How can a small helical protein grip a sheet where greasy and charged side chains lie side by side? That is the problem posed by small ribosomal subunit protein bS6 from a Gemmatimonadota bacterium: a binder must cover nonpolar surface without stranding charges away from water. All structures and binding changes here are computed rather than measured, reflecting a model's assessment of each interface.

Target sequence: MSEPANNLRSMHVRSYETVVIIDSKLEEAPLEEEISAIEGLIASNQGEVLDTERWGSRKLSYEINDAHQGNFTLIRFDGEPALVDVLDRSFKLNGRVLRHMTKRVRKHPAHVYEKAEQAEKTEQADKAEQADKKTGAEA

Starting minibinder, 63 residues: QRRIDRYYLPIKRLLRERYGEDVARALEEVYRNGTDEAFFYFVLKYRGDPEIRELFIDILAAQ

Substitutions are always in the binder. Each candidate is built from and compared with the current lead, initially this starting design.

## Candidate 1

How does phenylalanine in place of Leu44 alter recognition of the target?

Prediction: Recognition worsens greatly. Leu44, in helix 3, rests against target Val19, Trp55 and Leu74, whereas the variant cannot be placed reliably. The larger ring may not fit among its present neighbours.

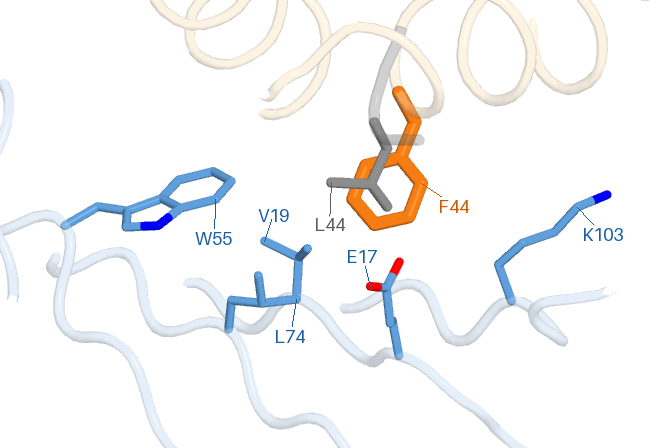
Phenylalanine (orange) in place of Leu44 (gray), with target residues including Val19, Trp55 and Leu74 in blue. Here and below, any dashes link polar atoms that lie close in one sampled model; the text goes by what most predictions agree on, which may be fewer bonds.

## Candidate 2

Does binding survive intact with lysine in place of Arg47?

Prediction: No, it weakens. Arg47, in the loop after helix 3, forms salt bridges with target Glu17 and Glu53. Lysine keeps only the first bridge, perhaps because its smaller charged group cannot span both. The binder shifts, and its Leu44 leaves target Leu74.

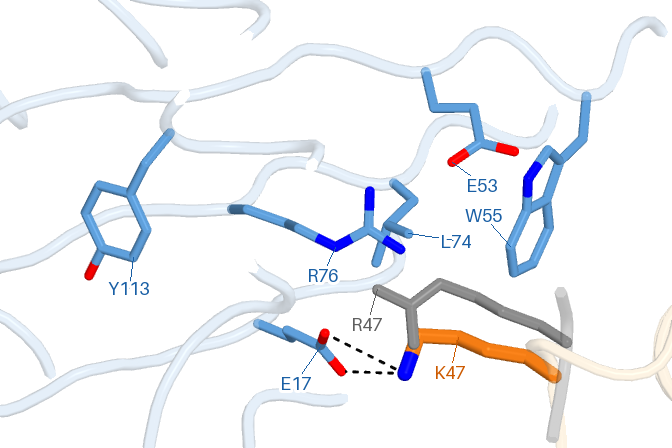
Lysine in place of Arg47, with target Glu17, Glu53, Trp55 and Arg76.

## Candidate 3

Phenylalanine in place of Tyr19: keep or toss?

Prediction: Either, as binding is about the same. Removing this helix 1 hydroxyl shifts the pose and loses a contact with target Ala116, which apparently matters little. The current lead stays.

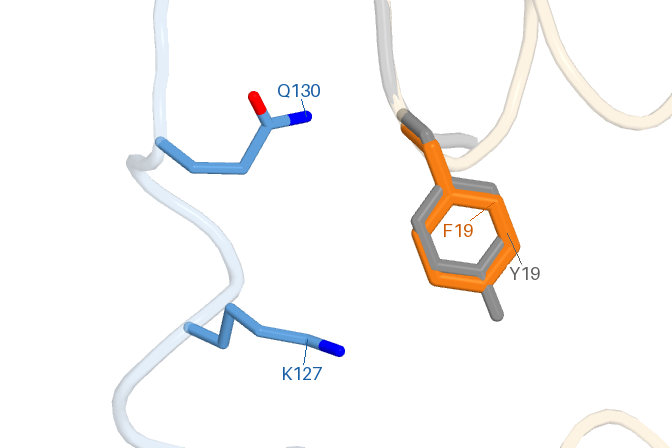
Phenylalanine in place of Tyr19, with target Lys127 and Gln130 and the old binder overlaid on the new pose.

## Candidate 4

Would you regret ordering valine in place of Phe40?

Prediction: No, it improves binding. Both side chains touch target Met101 from helix 3, but the smaller one may let the binder settle differently. Binder Phe56 and Leu60 now reach target Val19, while Leu60 leaves target Phe72. This becomes the current lead.

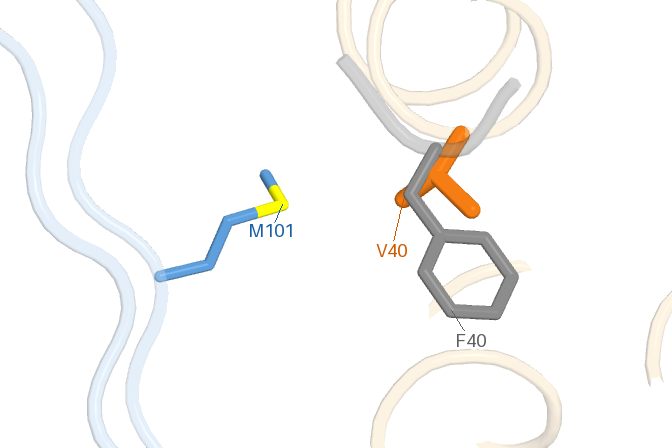
Valine in place of Phe40, with target Met101.

## Candidate 5

Is binding tighter with leucine in place of Lys45, lysine in place of Arg47 and glutamine in place of Phe56?

Prediction: No, it is far weaker, and no dependable complex emerges. In the current lead, Lys45 touches target His111, and Phe56, in helix 4, covers target Val19, Trp55 and Met101. Polar glutamine probably suits that patch poorly, though lysine at 47 is also unfavourable alone.

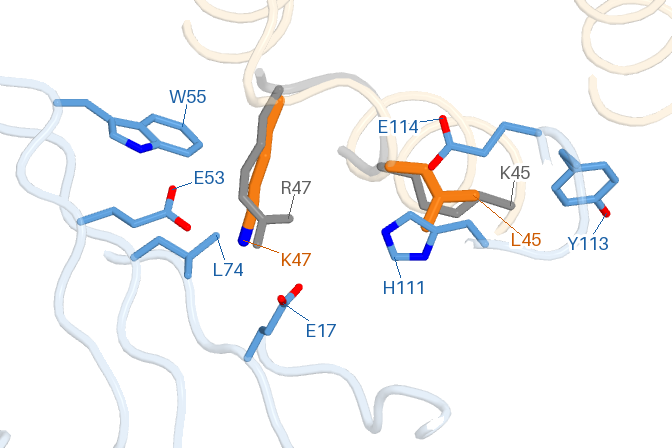
Lysine in place of Arg47 and leucine in place of Lys45, overlaid on the earlier pose with target Glu17, Glu53 and His111.

## Candidate 6

Do arginine in place of Glu54, phenylalanine in place of Ile57 and isoleucine in place of Leu60 reduce binding?

Prediction: Yes, sharply, leaving the binder's position uncertain. Along helix 4, Glu54 normally pairs with target Arg58, Ile57 meets target Trp55, Arg58 and Phe72, and Leu60 meets target Val19 and Ile21. Charge repulsion and altered packing could both contribute.

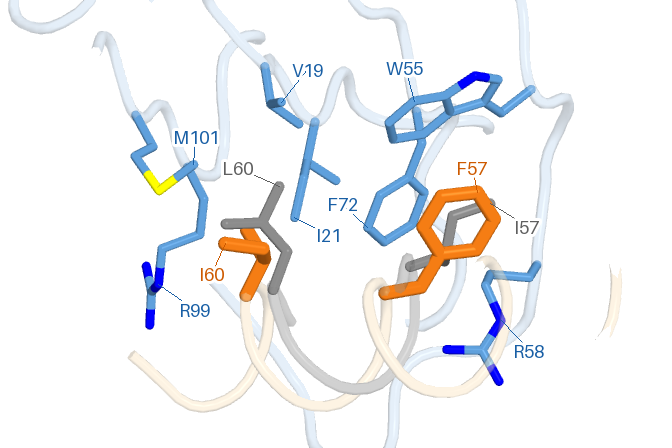
Phenylalanine in place of Ile57 and isoleucine in place of Leu60, with target Val19, Ile21, Trp55 and Phe72.

## Candidate 7

How do leucine in place of both Phe56 and Ile57, and tyrosine in place of Ala61, alter recognition?

Prediction: Recognition worsens greatly, with no trustworthy arrangement. Both leucines replace residues lying against target Trp55. Ala61 only grazes target Ile21, Tyr62 and their neighbours, where tyrosine might lack room, but these effects cannot be separated.

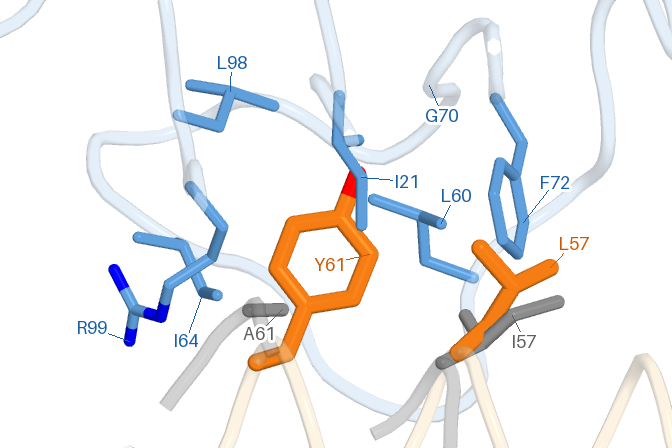
Tyrosine in place of Ala61 and leucine in place of Ile57, with target Ile21, Phe72 and Arg99.

## Candidate 8

Does binding survive arginine in place of Lys45, histidine in place of Tyr46 and valine in place of Gln63?

Prediction: Yes, essentially intact. In a shifted pose, Arg45 trades target His111 for hydrogen bonds to target His108 and the Arg106 backbone. His46 and Val63 merely brush the target. The new bonds bring no evident net gain, and the substitutions are not kept.

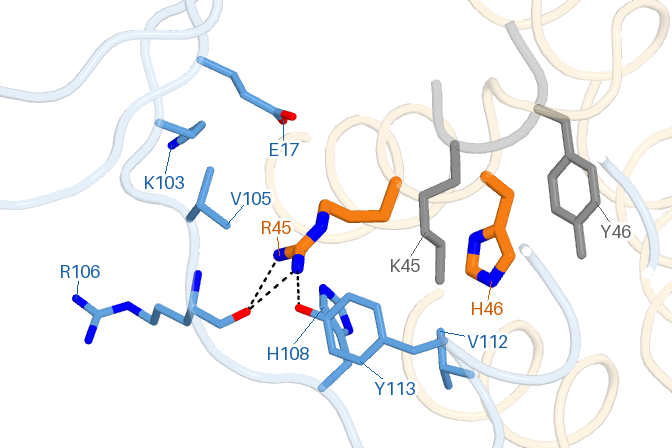
Arginine in place of Lys45 and histidine in place of Tyr46, with target Arg106, His108 and Val112.

## Candidate 9

Isoleucine in place of Ala26, threonine in place of Lys45 and methionine in place of Phe56: keep or toss?

Prediction: Toss, as binding is much worse and the complex unresolved. Ala26, in helix 2, has no lasting target contact. Losing the Phe56 ring may cost packing, or the two beta-branched newcomers may strain their helices.

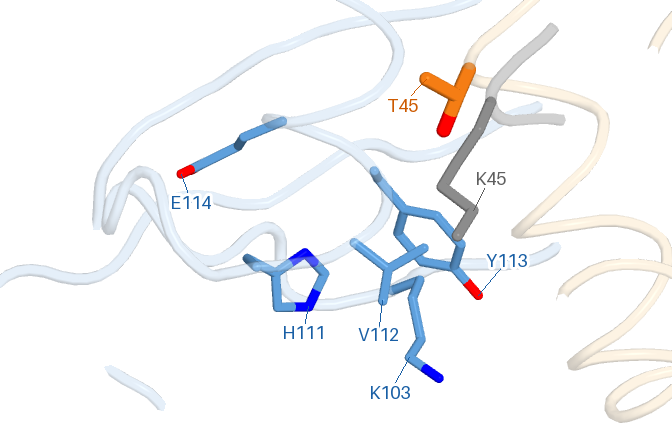
Threonine in place of Lys45, with target Lys103, His111 and Tyr113.

## Candidate 10

Would you regret ordering tyrosine in place of Arg47?

Prediction: Probably, since binding gets much worse. The binder shifts, and tyrosine hydrogen-bonds to target Glu17 and Arg76 while still touching target Trp55 and Leu74. In this setting, those bonds apparently cannot repay the lost salt bridges.

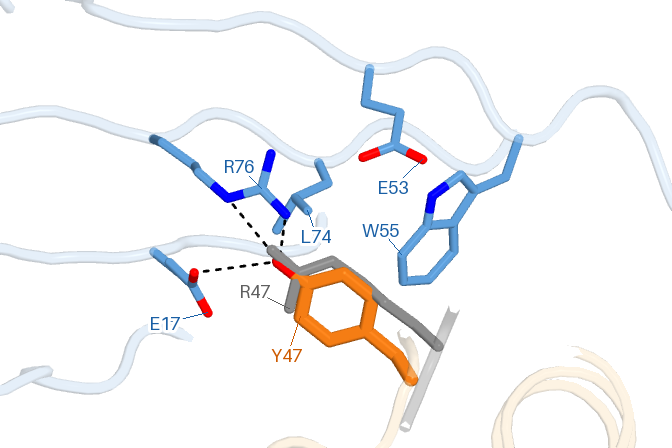
Tyrosine in place of Arg47, with target Glu17, Glu53 and Arg76.

## Candidate 11

Does the variant with phenylalanine in place of Ile57 bind more tightly than the current lead?

Prediction: No, less tightly. The ring meets the same target residues, Trp55, Arg58 and Phe72, and hydrogen bonds even appear elsewhere. The contacts do not explain the loss.

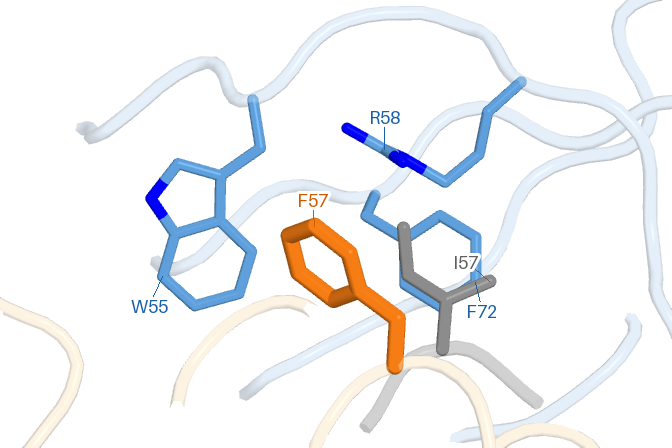
Phenylalanine in place of Ile57, with target Trp55, Arg58 and Phe72.

## Candidate 12

Does methionine in place of Leu44 reduce binding?

Prediction: Yes, greatly. As the pose shifts, methionine keeps target Leu74 but exchanges target Val19 and Trp55 for Glu17 and Met101. A flexible chain may fill this spot less snugly than leucine.

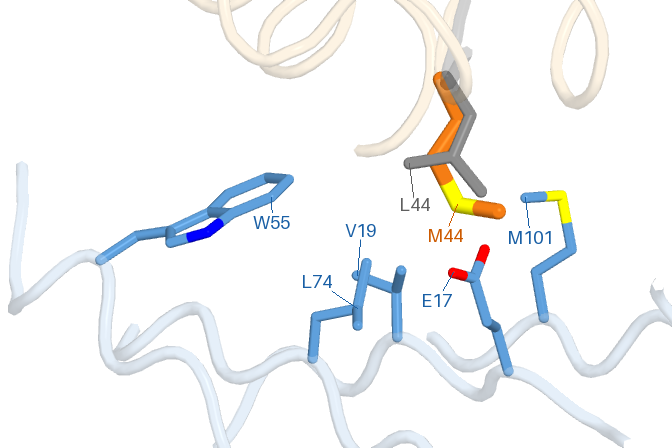
Methionine in place of Leu44, with target Glu17, Val19, Trp55, Leu74 and Met101.

## Candidate 13

How do methionine in place of Lys45, proline in place of Asp58 and isoleucine in place of Ala61 alter recognition?

Prediction: Recognition worsens greatly, and no convincing complex forms. Asp58 only skims target Ser61, so distortion of helix 4 by proline is one plausible cause. Crowding at position 61 is another.

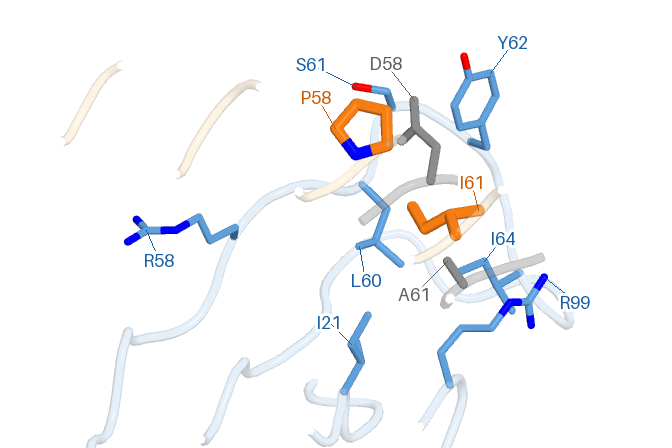
Isoleucine in place of Ala61 and proline in place of Asp58, with target Ile21, Ser61 and Tyr62.

## Candidate 14

Does binding survive intact with leucine in place of Arg47?

Prediction: No, it weakens severely, and the binder finds no reliable seat. Leucine offers neither charge nor hydrogen bonds to target Glu17 and Glu53, suggesting that this position needs a polar group.

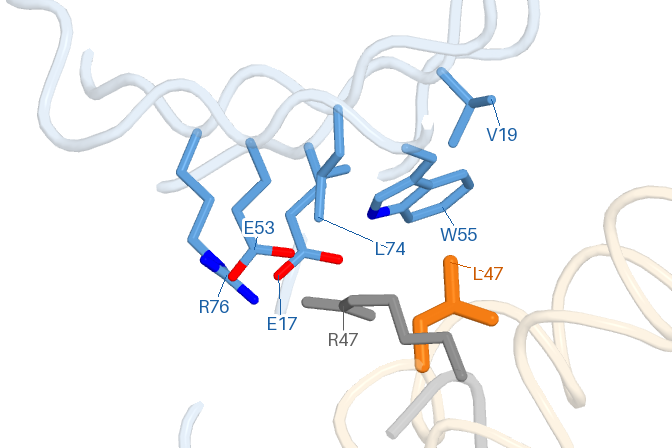
Leucine in place of Arg47, with target Glu17, Glu53 and Arg76.

## Candidate 15

Tyrosine in place of Val30, isoleucine in place of Lys45 and phenylalanine in place of Ile57: keep or toss?

Prediction: Toss, as binding is far worse and the placement uncertain. Phenylalanine at 57 already hurts alone. Enlarging Val30, which lies off the interface in helix 2, or disturbing the Lys45 contact with target His111 may add to the cost.

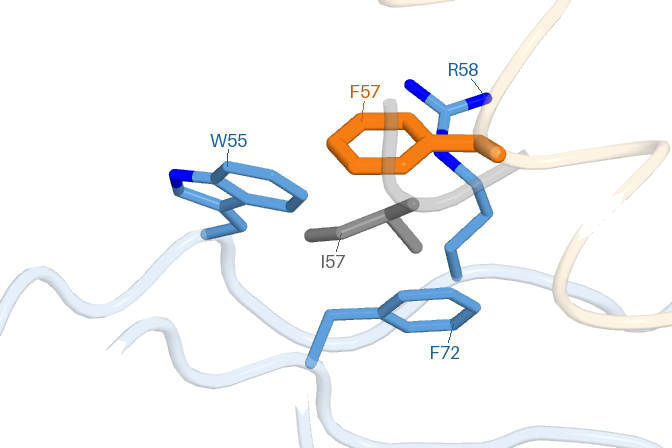
Phenylalanine in place of Ile57, with target Trp55, Arg58 and Phe72.

## Candidate 16

Would you regret ordering phenylalanine in place of Leu44, tyrosine in place of Arg47 and arginine in place of Gly48?

Prediction: No, binding improves greatly, making this the current lead. In a shifted pose, Phe44 keeps target Val19 and Leu74, leaves Trp55, and gains Met101 and Lys103. Tyr47 lies against target Trp55 and hydrogen-bonds to target Glu17 and Arg76. Binder Arg53 takes over the salt bridge to target Glu53.

Where glycine has no lasting contact, Arg48 reaches target Pro109, despite the like charge of target Arg76 nearby. Each aromatic substitution is harmful alone in an earlier lead, so the changes probably depend on one another, and none can take sole credit.

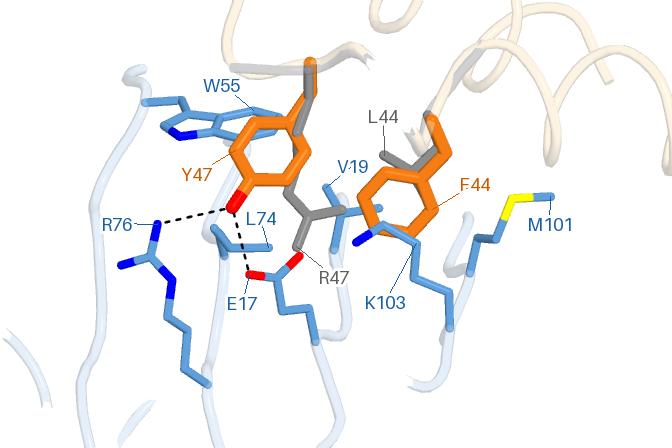
Tyrosine in place of Arg47 and phenylalanine in place of Leu44, with target Glu17, Val19, Arg76 and Met101 and the old binder overlaid on the new pose.

## Candidate 17

Does threonine in place of Ile57 make binding tighter?

Prediction: No, it is about as tight. Threonine still touches target Trp55 and Phe72, and a hydrogen bond to target Arg58 may offset its smaller nonpolar surface. The current lead keeps isoleucine.

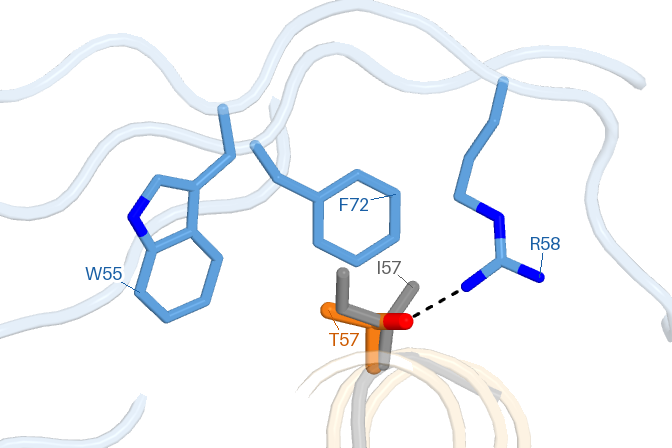
Threonine in place of Ile57, with target Trp55, Arg58 and Phe72.

## Candidate 18

Does valine in place of Arg53 reduce binding?

Prediction: Yes, it does. Valine preserves this helix 4 contact with target Trp55 but loses the salt bridge to target Glu53, the likely reason for the decline.

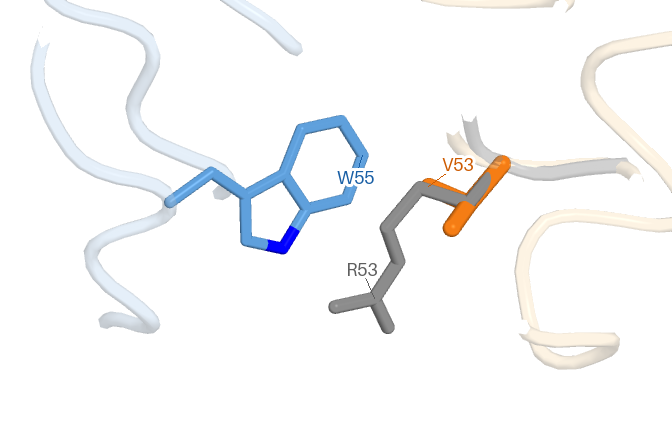
Valine in place of Arg53, with target Trp55 and the old binder overlaid on the new pose.

## What this target wants

The best design is candidate 16, which carries Val40, Phe44, Tyr47 and Arg48. Its interface is confidently modelled, and it is predicted to bind far better than the start.

Final sequence: QRRIDRYYLPIKRLLRERYGEDVARALEEVYRNGTDEAFVYFVFKYYRDPEIRELFIDILAAQ

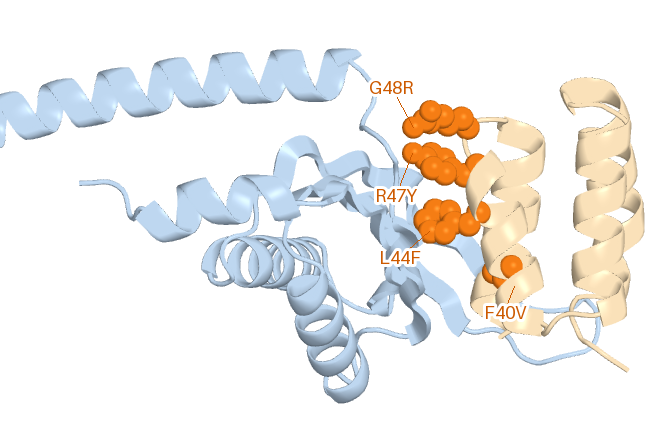
The whole final complex, with the target pale blue, the binder pale orange and side chains that differ from the start as orange spheres.

The predictions favour a nonpolar centre, with binder Phe44, Phe56 and Leu60 gathered around target Val19, and valine rather than phenylalanine at position 40 beside target Met101. At position 57, between target Trp55 and Phe72, they favour beta-branched isoleucine or threonine over phenylalanine.

Around that centre, they favour polar partners for the target's charges. Position 47 is best served by arginine, or by tyrosine when Phe44 and Arg48 accompany it. In the latter arrangement, binder Arg53 pairs with target Glu53. Binder Glu54 and Asp58 pair with target Arg58, though neither is tested alone.

The predictions argue against leucine or lysine at 47, methionine at 44, valine at 53, and either Phe44 or Tyr47 introduced by itself. Polar replacements for Phe56, bulk at 61 and proline within helix 4 also look risky, although that evidence comes only from combined substitutions.